The target is a bacterial HTH cro/C1-type domain-containing protein.

Target sequence: MAKALGERIRSQRKVCRISQDALALACSIDRSYMGRIERGEVNITVEKLYRIAGELACDPSSLLPKPSEI

Starting nanobody, numbered sequentially along the chain: EVQLVESGGGVVQPGGSLRLSCAASGFSLSLAPGYWYRQAAGIERELIASIAITGRTNYVDSVKGRFTISRDNSENTMYLQMNSLRAEDTGLYYCAAITRNPERPSQGVAYWGQGTLVTVSS

A model of the two together, with the target as the first chain:
């Protein structure tokens, strides 16, 4: 789950053409921790997921892997 | 057509203030996260301030306490109030916003302005 979620976050961030540091700042998430999120090294709260999705102007559901993928 | 147009740049003495404007058309700023970036000569463009759809603001340490990002939804305009300006603040200032992609509404797309020049003469 964490790797699939992190990959989807990174992919959407790149579509928006913003840096990892920029996304971290906009989400009020530590820069190092944002890197760990995108690499799938941590599980995040639903609150953080919604915050990230909001800053990427995407639906939170588009960042979630399907149950069959985990 | 989506457009962002910056204005308000100019020459100011150290310690002075400027207010930058970023007028949006083709989408509503109330529905999009907004950003200010700056670029000094010979340096990569850096994010300095952001404002979320909710109104939550964030700043890099170098401008925290001196700059304030805001938006006026009735004018569809985002602002950057810059106080206590320093020579190091000299550069091109760009606004940006991320809004829903009309072809893929579950995803975002970023739009950028052309930049407005701020010069702080020492």
């Amino acid at each position: 789950m964490a790797k699939a979620l992190g990959e989807r976050i990174r992919s959407q961030r790149k579509v928006c053409r913003i840096s990892q540091d920029a996304l971290a700042l906009a989400c009020s998430i530590d820069r190092s921790y944002m890197g760990r999120i995108e690499r799938g090294e941590v599980n995040i709260t639903v609150e953080k997921l919604y915050r990230i999705a909001g800053e990427l102007a995407c639906d939170p559901s588009s960042l979630l892997p399907k149950p069959s993928e985990i | 057509e989506v457009q962002l147009v910056e204005s308000g740049g100019g020459v100011v003495q150290p310690g002075g203030s400027l207010r930058l404007s970023c007028a949006a058309s083709g989408f509503s700023l109330s529905l999009a996260p907004g950003y200010w970036y700056r670029q000094a000569a010979g340096i990569e463009r850096e994010l300095i301030a952001s404002i979320a759809i909710t109104g939550r603001t964030n700043y890099v340490d170098s401008v925290k306490g001196r700059f304030t990002i805001s938006r006026d939804n009735s004018e569809n305009t985002m602002y950057l109030q810059m106080n206590s300006l320093r020579a190091e603040d000299t550069g091109l200032y760009y606004c940006a916003a991320i809004t829903r992609n009309p072809e893929r509404p579950s995803q975002g797309v970023a739009y950028w302005g052309q930049g407005t020049l701020v010069t702080v003469s020492s």

Every structure and binding outcome described here comes from prediction, and none has been measured.

The first mutant carries R100→F in the nanobody's CDR3 loop. The starting design, which serves as the template, cannot be placed reliably on the target, so R100 has no assignable partners. The substitution is predicted to impair binding. The mutant cannot be placed either, and no contact explains the cost of trading a positive charge for an aromatic ring.

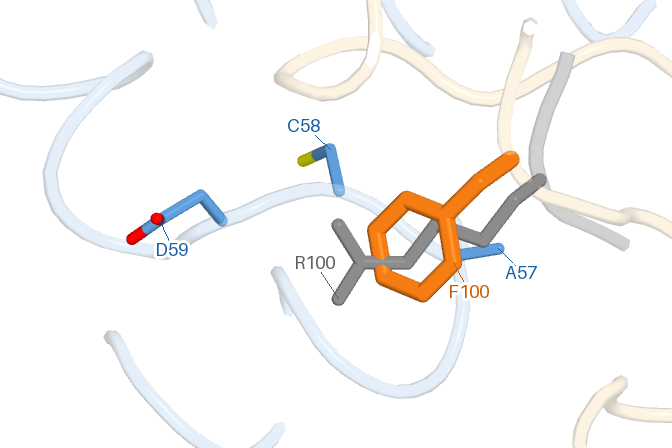
R100→F, with the old side chain in gray, the new one in orange, and target residues A57, C58 and D59 in blue. These views use one predicted model apiece and draw its polar contacts as dashes; some don't hold up in repeat predictions, and the text doesn't count them.

Q107→E turns a neutral CDR3 amide, whose partners are likewise unknown, into an acid of similar shape. Predicted binding is essentially unchanged. The added charge brings no defined binding mode, and the template keeps its glutamine.

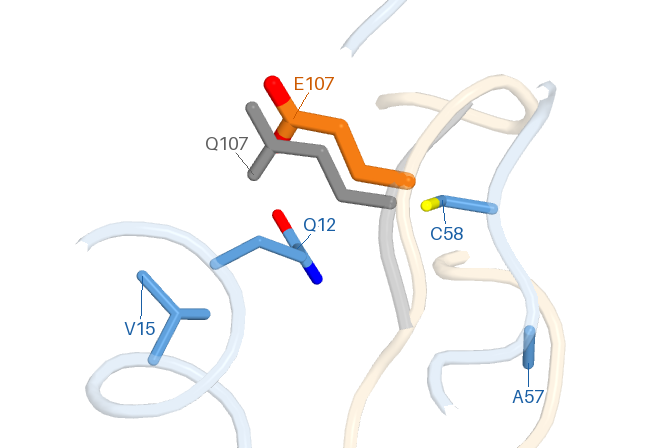
Q107→E with target residues Q12, V15, A57 and C58.

In the same loop, T99→N exchanges a branched, hydroxyl-bearing side chain for a small amide. The prediction stays about level with the template. Neither version has a trustworthy interface to examine, and threonine is retained.

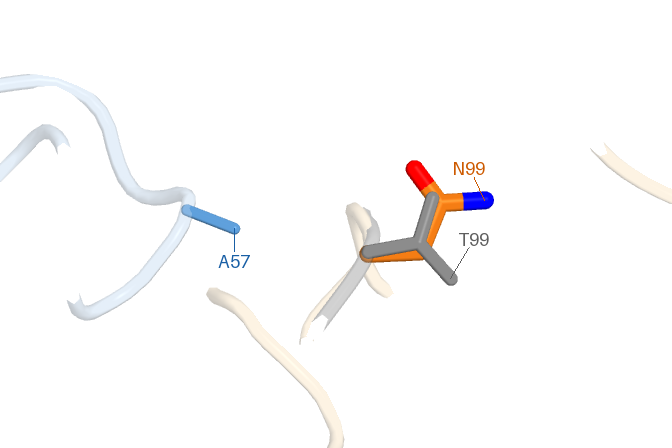
T99→N with target residue A57.

E103→G removes an acidic side chain from CDR3 and gives the backbone more freedom. This makes no appreciable difference to predicted binding. The nanobody's position remains uncertain, which suggests that deleting this negative charge is not enough to settle it.

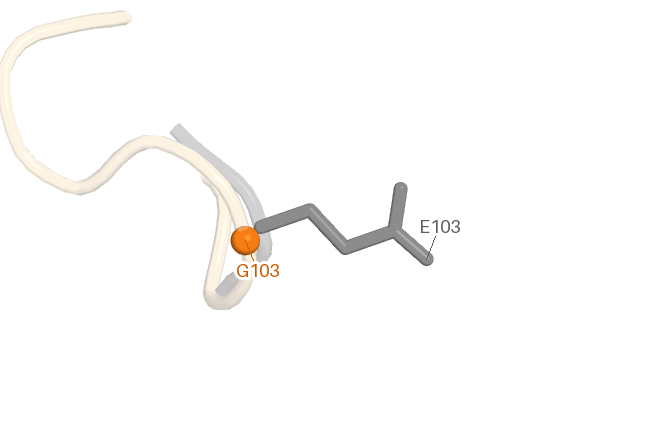
E103→G, with no target residue near enough to be drawn.

The next mutant combines I98→L, which moves a hydrophobic branch, with A110→Q, which replaces a methyl group with a longer, polar side chain. Both lie in CDR3 and have no established contacts in the template. The result is a predicted loss. With no dependable model of the complex, and two substitutions made at once, the cause cannot be assigned.

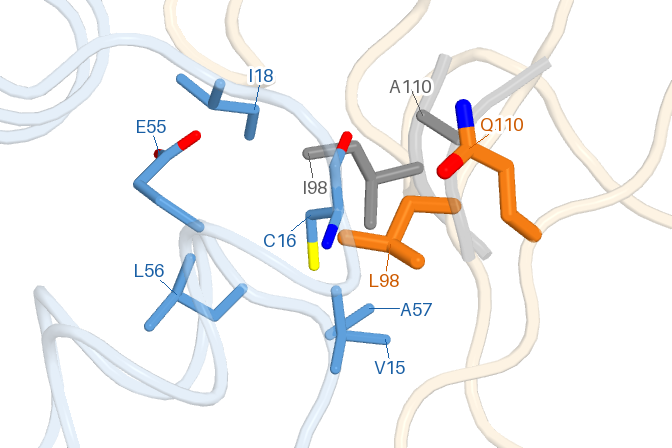
I98→L and A110→Q with target residues V15, C16, I18, E55, L56 and A57.

A110→Q is now paired with E103→R, a charge reversal in CDR3, again on the unplaced starting design. Together they are predicted to improve binding, and this mutant becomes the template. A defined complex emerges, in which the nanobody's Q110 lightly brushes target C16, R17 and I18, while its R103 makes no consistent contact. Such sparse contacts do not account for the gain. The pair may act through loop conformation or overall charge, but neither substitution has been tested alone, so neither can take the credit.

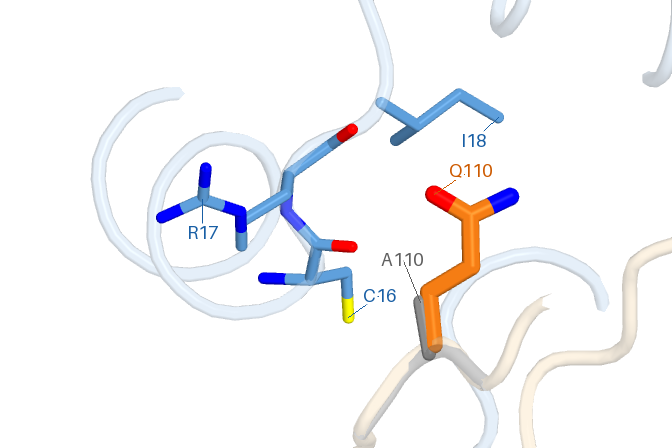
A110→Q with target residues C16, R17 and I18.

In the new template, R100 of CDR3 lies against target A57 and C58 and forms a salt bridge with target D59. R100→M keeps a long, flexible side chain but removes its charge. Predicted binding is sharply reduced, and the complex is no longer well defined. Methionine can mimic the hydrocarbon stem of arginine but cannot pair with aspartate, so the missing salt bridge is the likely cause.

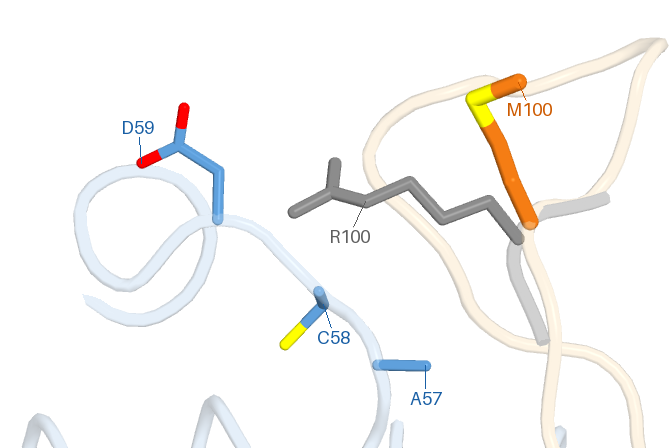
R100→M with target residues A57, C58 and D59.

I98→L and G108→L are made together in CDR3. The template's I98 nestles against target C16, I18, L56 and A57, while its G108 skims target Q12, V15, C16, L56, A57 and C58. A large predicted loss follows, with no reliable placement for the mutant. Leucine may be too bulky where glycine runs close to the surface, or may fit the hydrophobic patch less well than isoleucine does. The double mutant cannot separate these explanations.

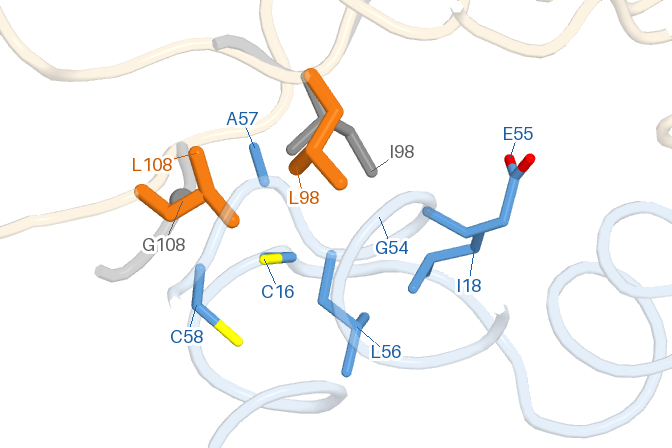
I98→L and G108→L laid onto the template's pose, with target residues C16, I18 and G54 through C58.

Another pair, P33→D and R100→G, spans two loops. P33 in CDR1 rests against target E55, and R100 in CDR3 contacts target A57, C58 and D59. The combination is predicted to impair binding severely, and no new contacts can be assigned. Aspartate could be repelled by target E55, while glycine gives up both the packing and the salt bridge of arginine. Either or both may be responsible.

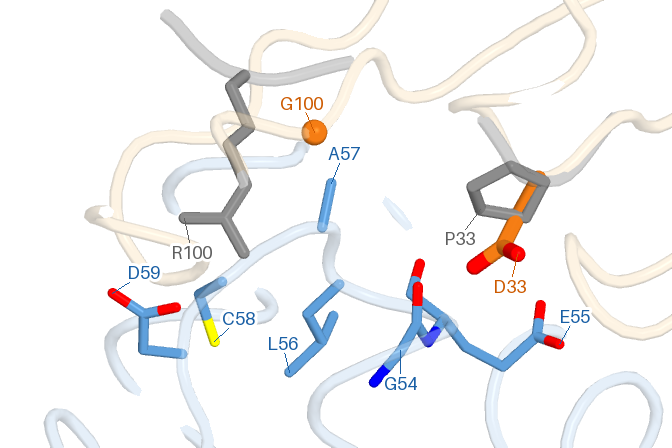
P33→D and R100→G laid onto the template's pose, with target residues G54 through D59.

R56→K exchanges one basic residue for another in CDR2. The arginine forms a salt bridge with target E55, hydrogen bonds to the backbone of target A26, and lies against target R51 despite their like charges. Predicted binding is reduced, and the docking becomes uncertain. Charge alone appears insufficient here: lysine is shorter and lacks the flat guanidinium group that lets arginine serve several partners at once.

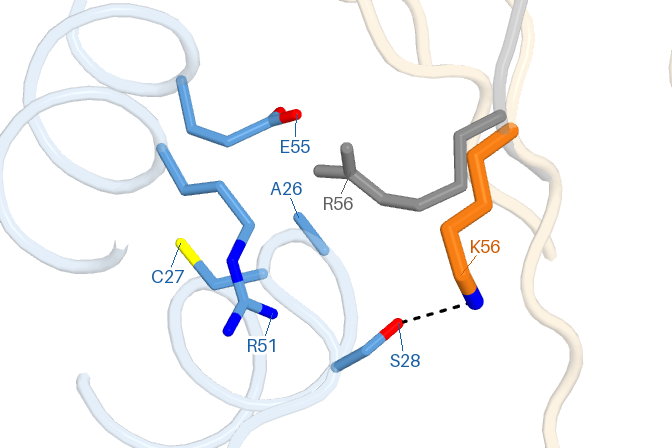
R56→K with target residues A26, C27, S28, R51 and E55.

T99→N is tried again, now in a template where this CDR3 threonine grazes target A57. This time it gives a predicted loss, and the defined binding mode disappears. So light a contact hardly explains the result. Threonine may help to orient its neighbors I98 and R100, a role that would show only once there is an interface to disturb.

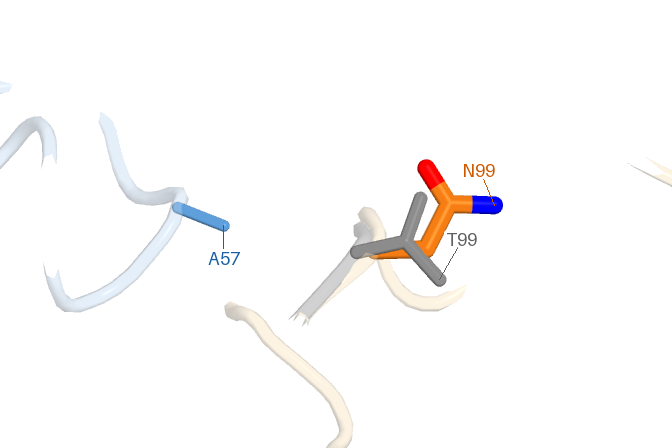
T99→N in the updated template, with target residue A57.

The following mutant carries N58→I in CDR2 and S106→R in CDR3. The nanobody's N58 sits against target L25 and hydrogen bonds to target S28 and the backbone of target L25 and A26. Its S106 makes only glancing contact with target Q12, C58, D59 and S62. Predicted binding falls steeply, leaving no credible complex. Isoleucine cannot replace the hydrogen bonds of an amide, which is a plausible cause, although the bulky new arginine may also interfere.

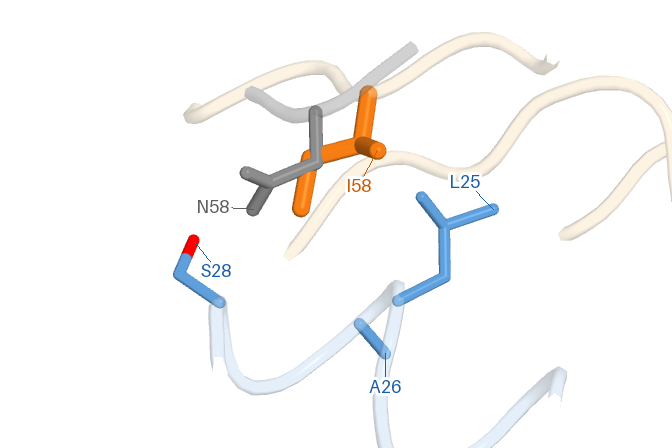
N58→I with target residues L25, A26 and S28.

P33→S replaces the CDR1 proline that rests on target E55 with a small, uncharged polar residue. The outcome is a large predicted gain, and S33 joins R103 and Q110 in the template. Serine itself only brushes target G54 and E55. Elsewhere, the nanobody's Q110 gains a hydrogen bond to the backbone of target C16, while its Y35 and N58 lose theirs to the backbone of target E55 and L25, respectively. These exchanges do not obviously explain so large an effect. Removing the rigid proline ring may let the nanobody settle into a better overall fit.

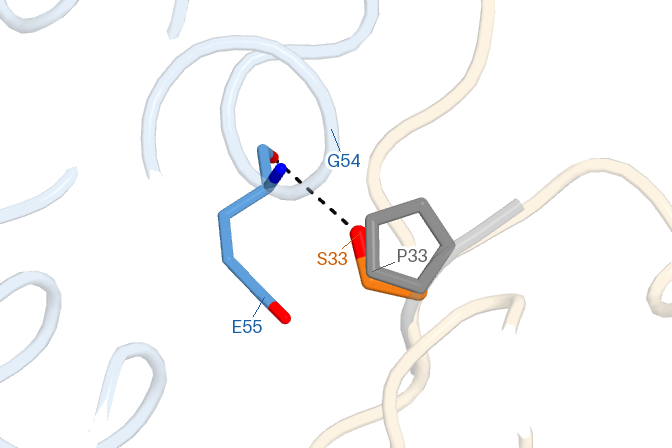
P33→S with target residues G54 and E55.

On this template, N58→F is combined with V109→L. N58 of CDR2 still lies against target L25 and hydrogen bonds to target S28 and the backbone of target A26, whereas V109 of CDR3 just reaches target C16. Predicted binding is greatly reduced, and the mutant has no dependable placement. Both hydrophobic replacements of N58 thus accompany large losses, consistent with a need for its hydrogen bonds, though each comes with a second substitution that could contribute.

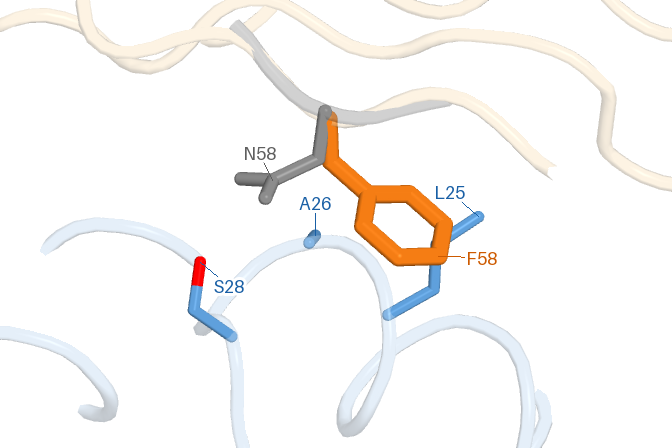
N58→F laid onto the template's pose, with target residues L25, A26 and S28.

R100→L puts a branched hydrocarbon where the CDR3 arginine covers target A57 and C58 and pairs with target D59. It is predicted to impair binding greatly, and the interface can no longer be resolved. Since neither leucine nor methionine stands in for arginine, nonpolar packing seems unable to make up for the charge pair.

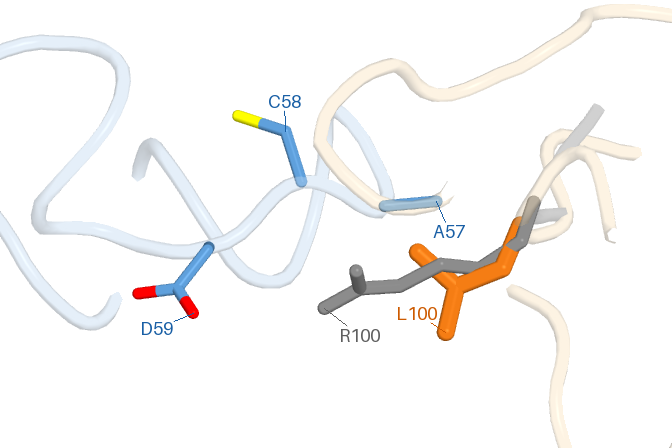
R100→L with target residues A57, C58 and D59.

I98→K introduces a flexible, positively charged side chain where the CDR3 isoleucine meets target C16, I18 and L56. The predicted loss is large, and no reliable contacts remain to inspect. Lysine would probably have to shed water to sit on this nonpolar patch, with no acidic partner there to repay the cost.

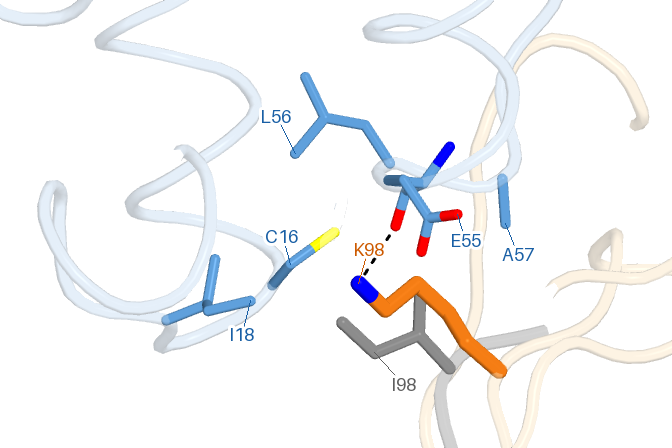
I98→K with target residues C16, I18, E55, L56 and A57.

The best design overall carries P33→S, E103→R and A110→Q. Its predicted binding is greatly improved over the start, and its interface is modelled with moderate confidence.

Final sequence: EVQLVESGGGVVQPGGSLRLSCAASGFSLSLASGYWYRQAAGIERELIASIAITGRTNYVDSVKGRFTISRDNSENTMYLQMNSLRAEDTGLYYCAAITRNPRRPSQGVQYWGQGTLVTVSS

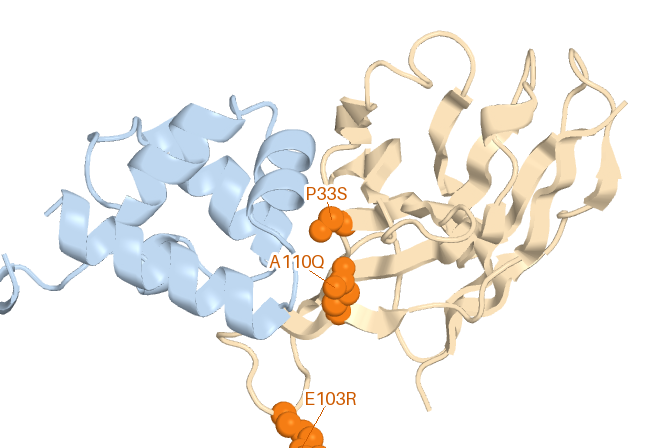
The whole final complex, with the target in pale blue, the nanobody in pale orange, and the side chains that differ from the start as orange spheres.

Against this target, the predictions favor a CDR3 that combines hydrophobic packing with a well-placed charge. The nanobody's I98 covers target C16, I18 and L56, and its R100 crosses target A57 and C58 to pair with D59. In the same loop, Q107 lies against target V15, G108 makes a backbone-to-backbone hydrogen bond with target L56, and Q110 hydrogen bonds to the backbone of target C16 and R17.

Outside CDR3, they favor a small, neutral serine over proline at nanobody position 33, near Y35, which hydrogen bonds to target E55. In CDR2 they favor arginine at 56, lying against target R51, and probably an amide at 58 to bond with target S28 and the backbone of target A26. The nanobody's L47, S50 and V60 add packing around target A22, L25 and A26, though alternatives there are untested.

The predictions argue against an uncharged residue at nanobody position 100, lysine at 98 or 56, and asparagine at 99. Less firmly, because the evidence comes from double mutants, they also disfavor hydrophobic residues at 58, bulk at 108 and an acid at 33.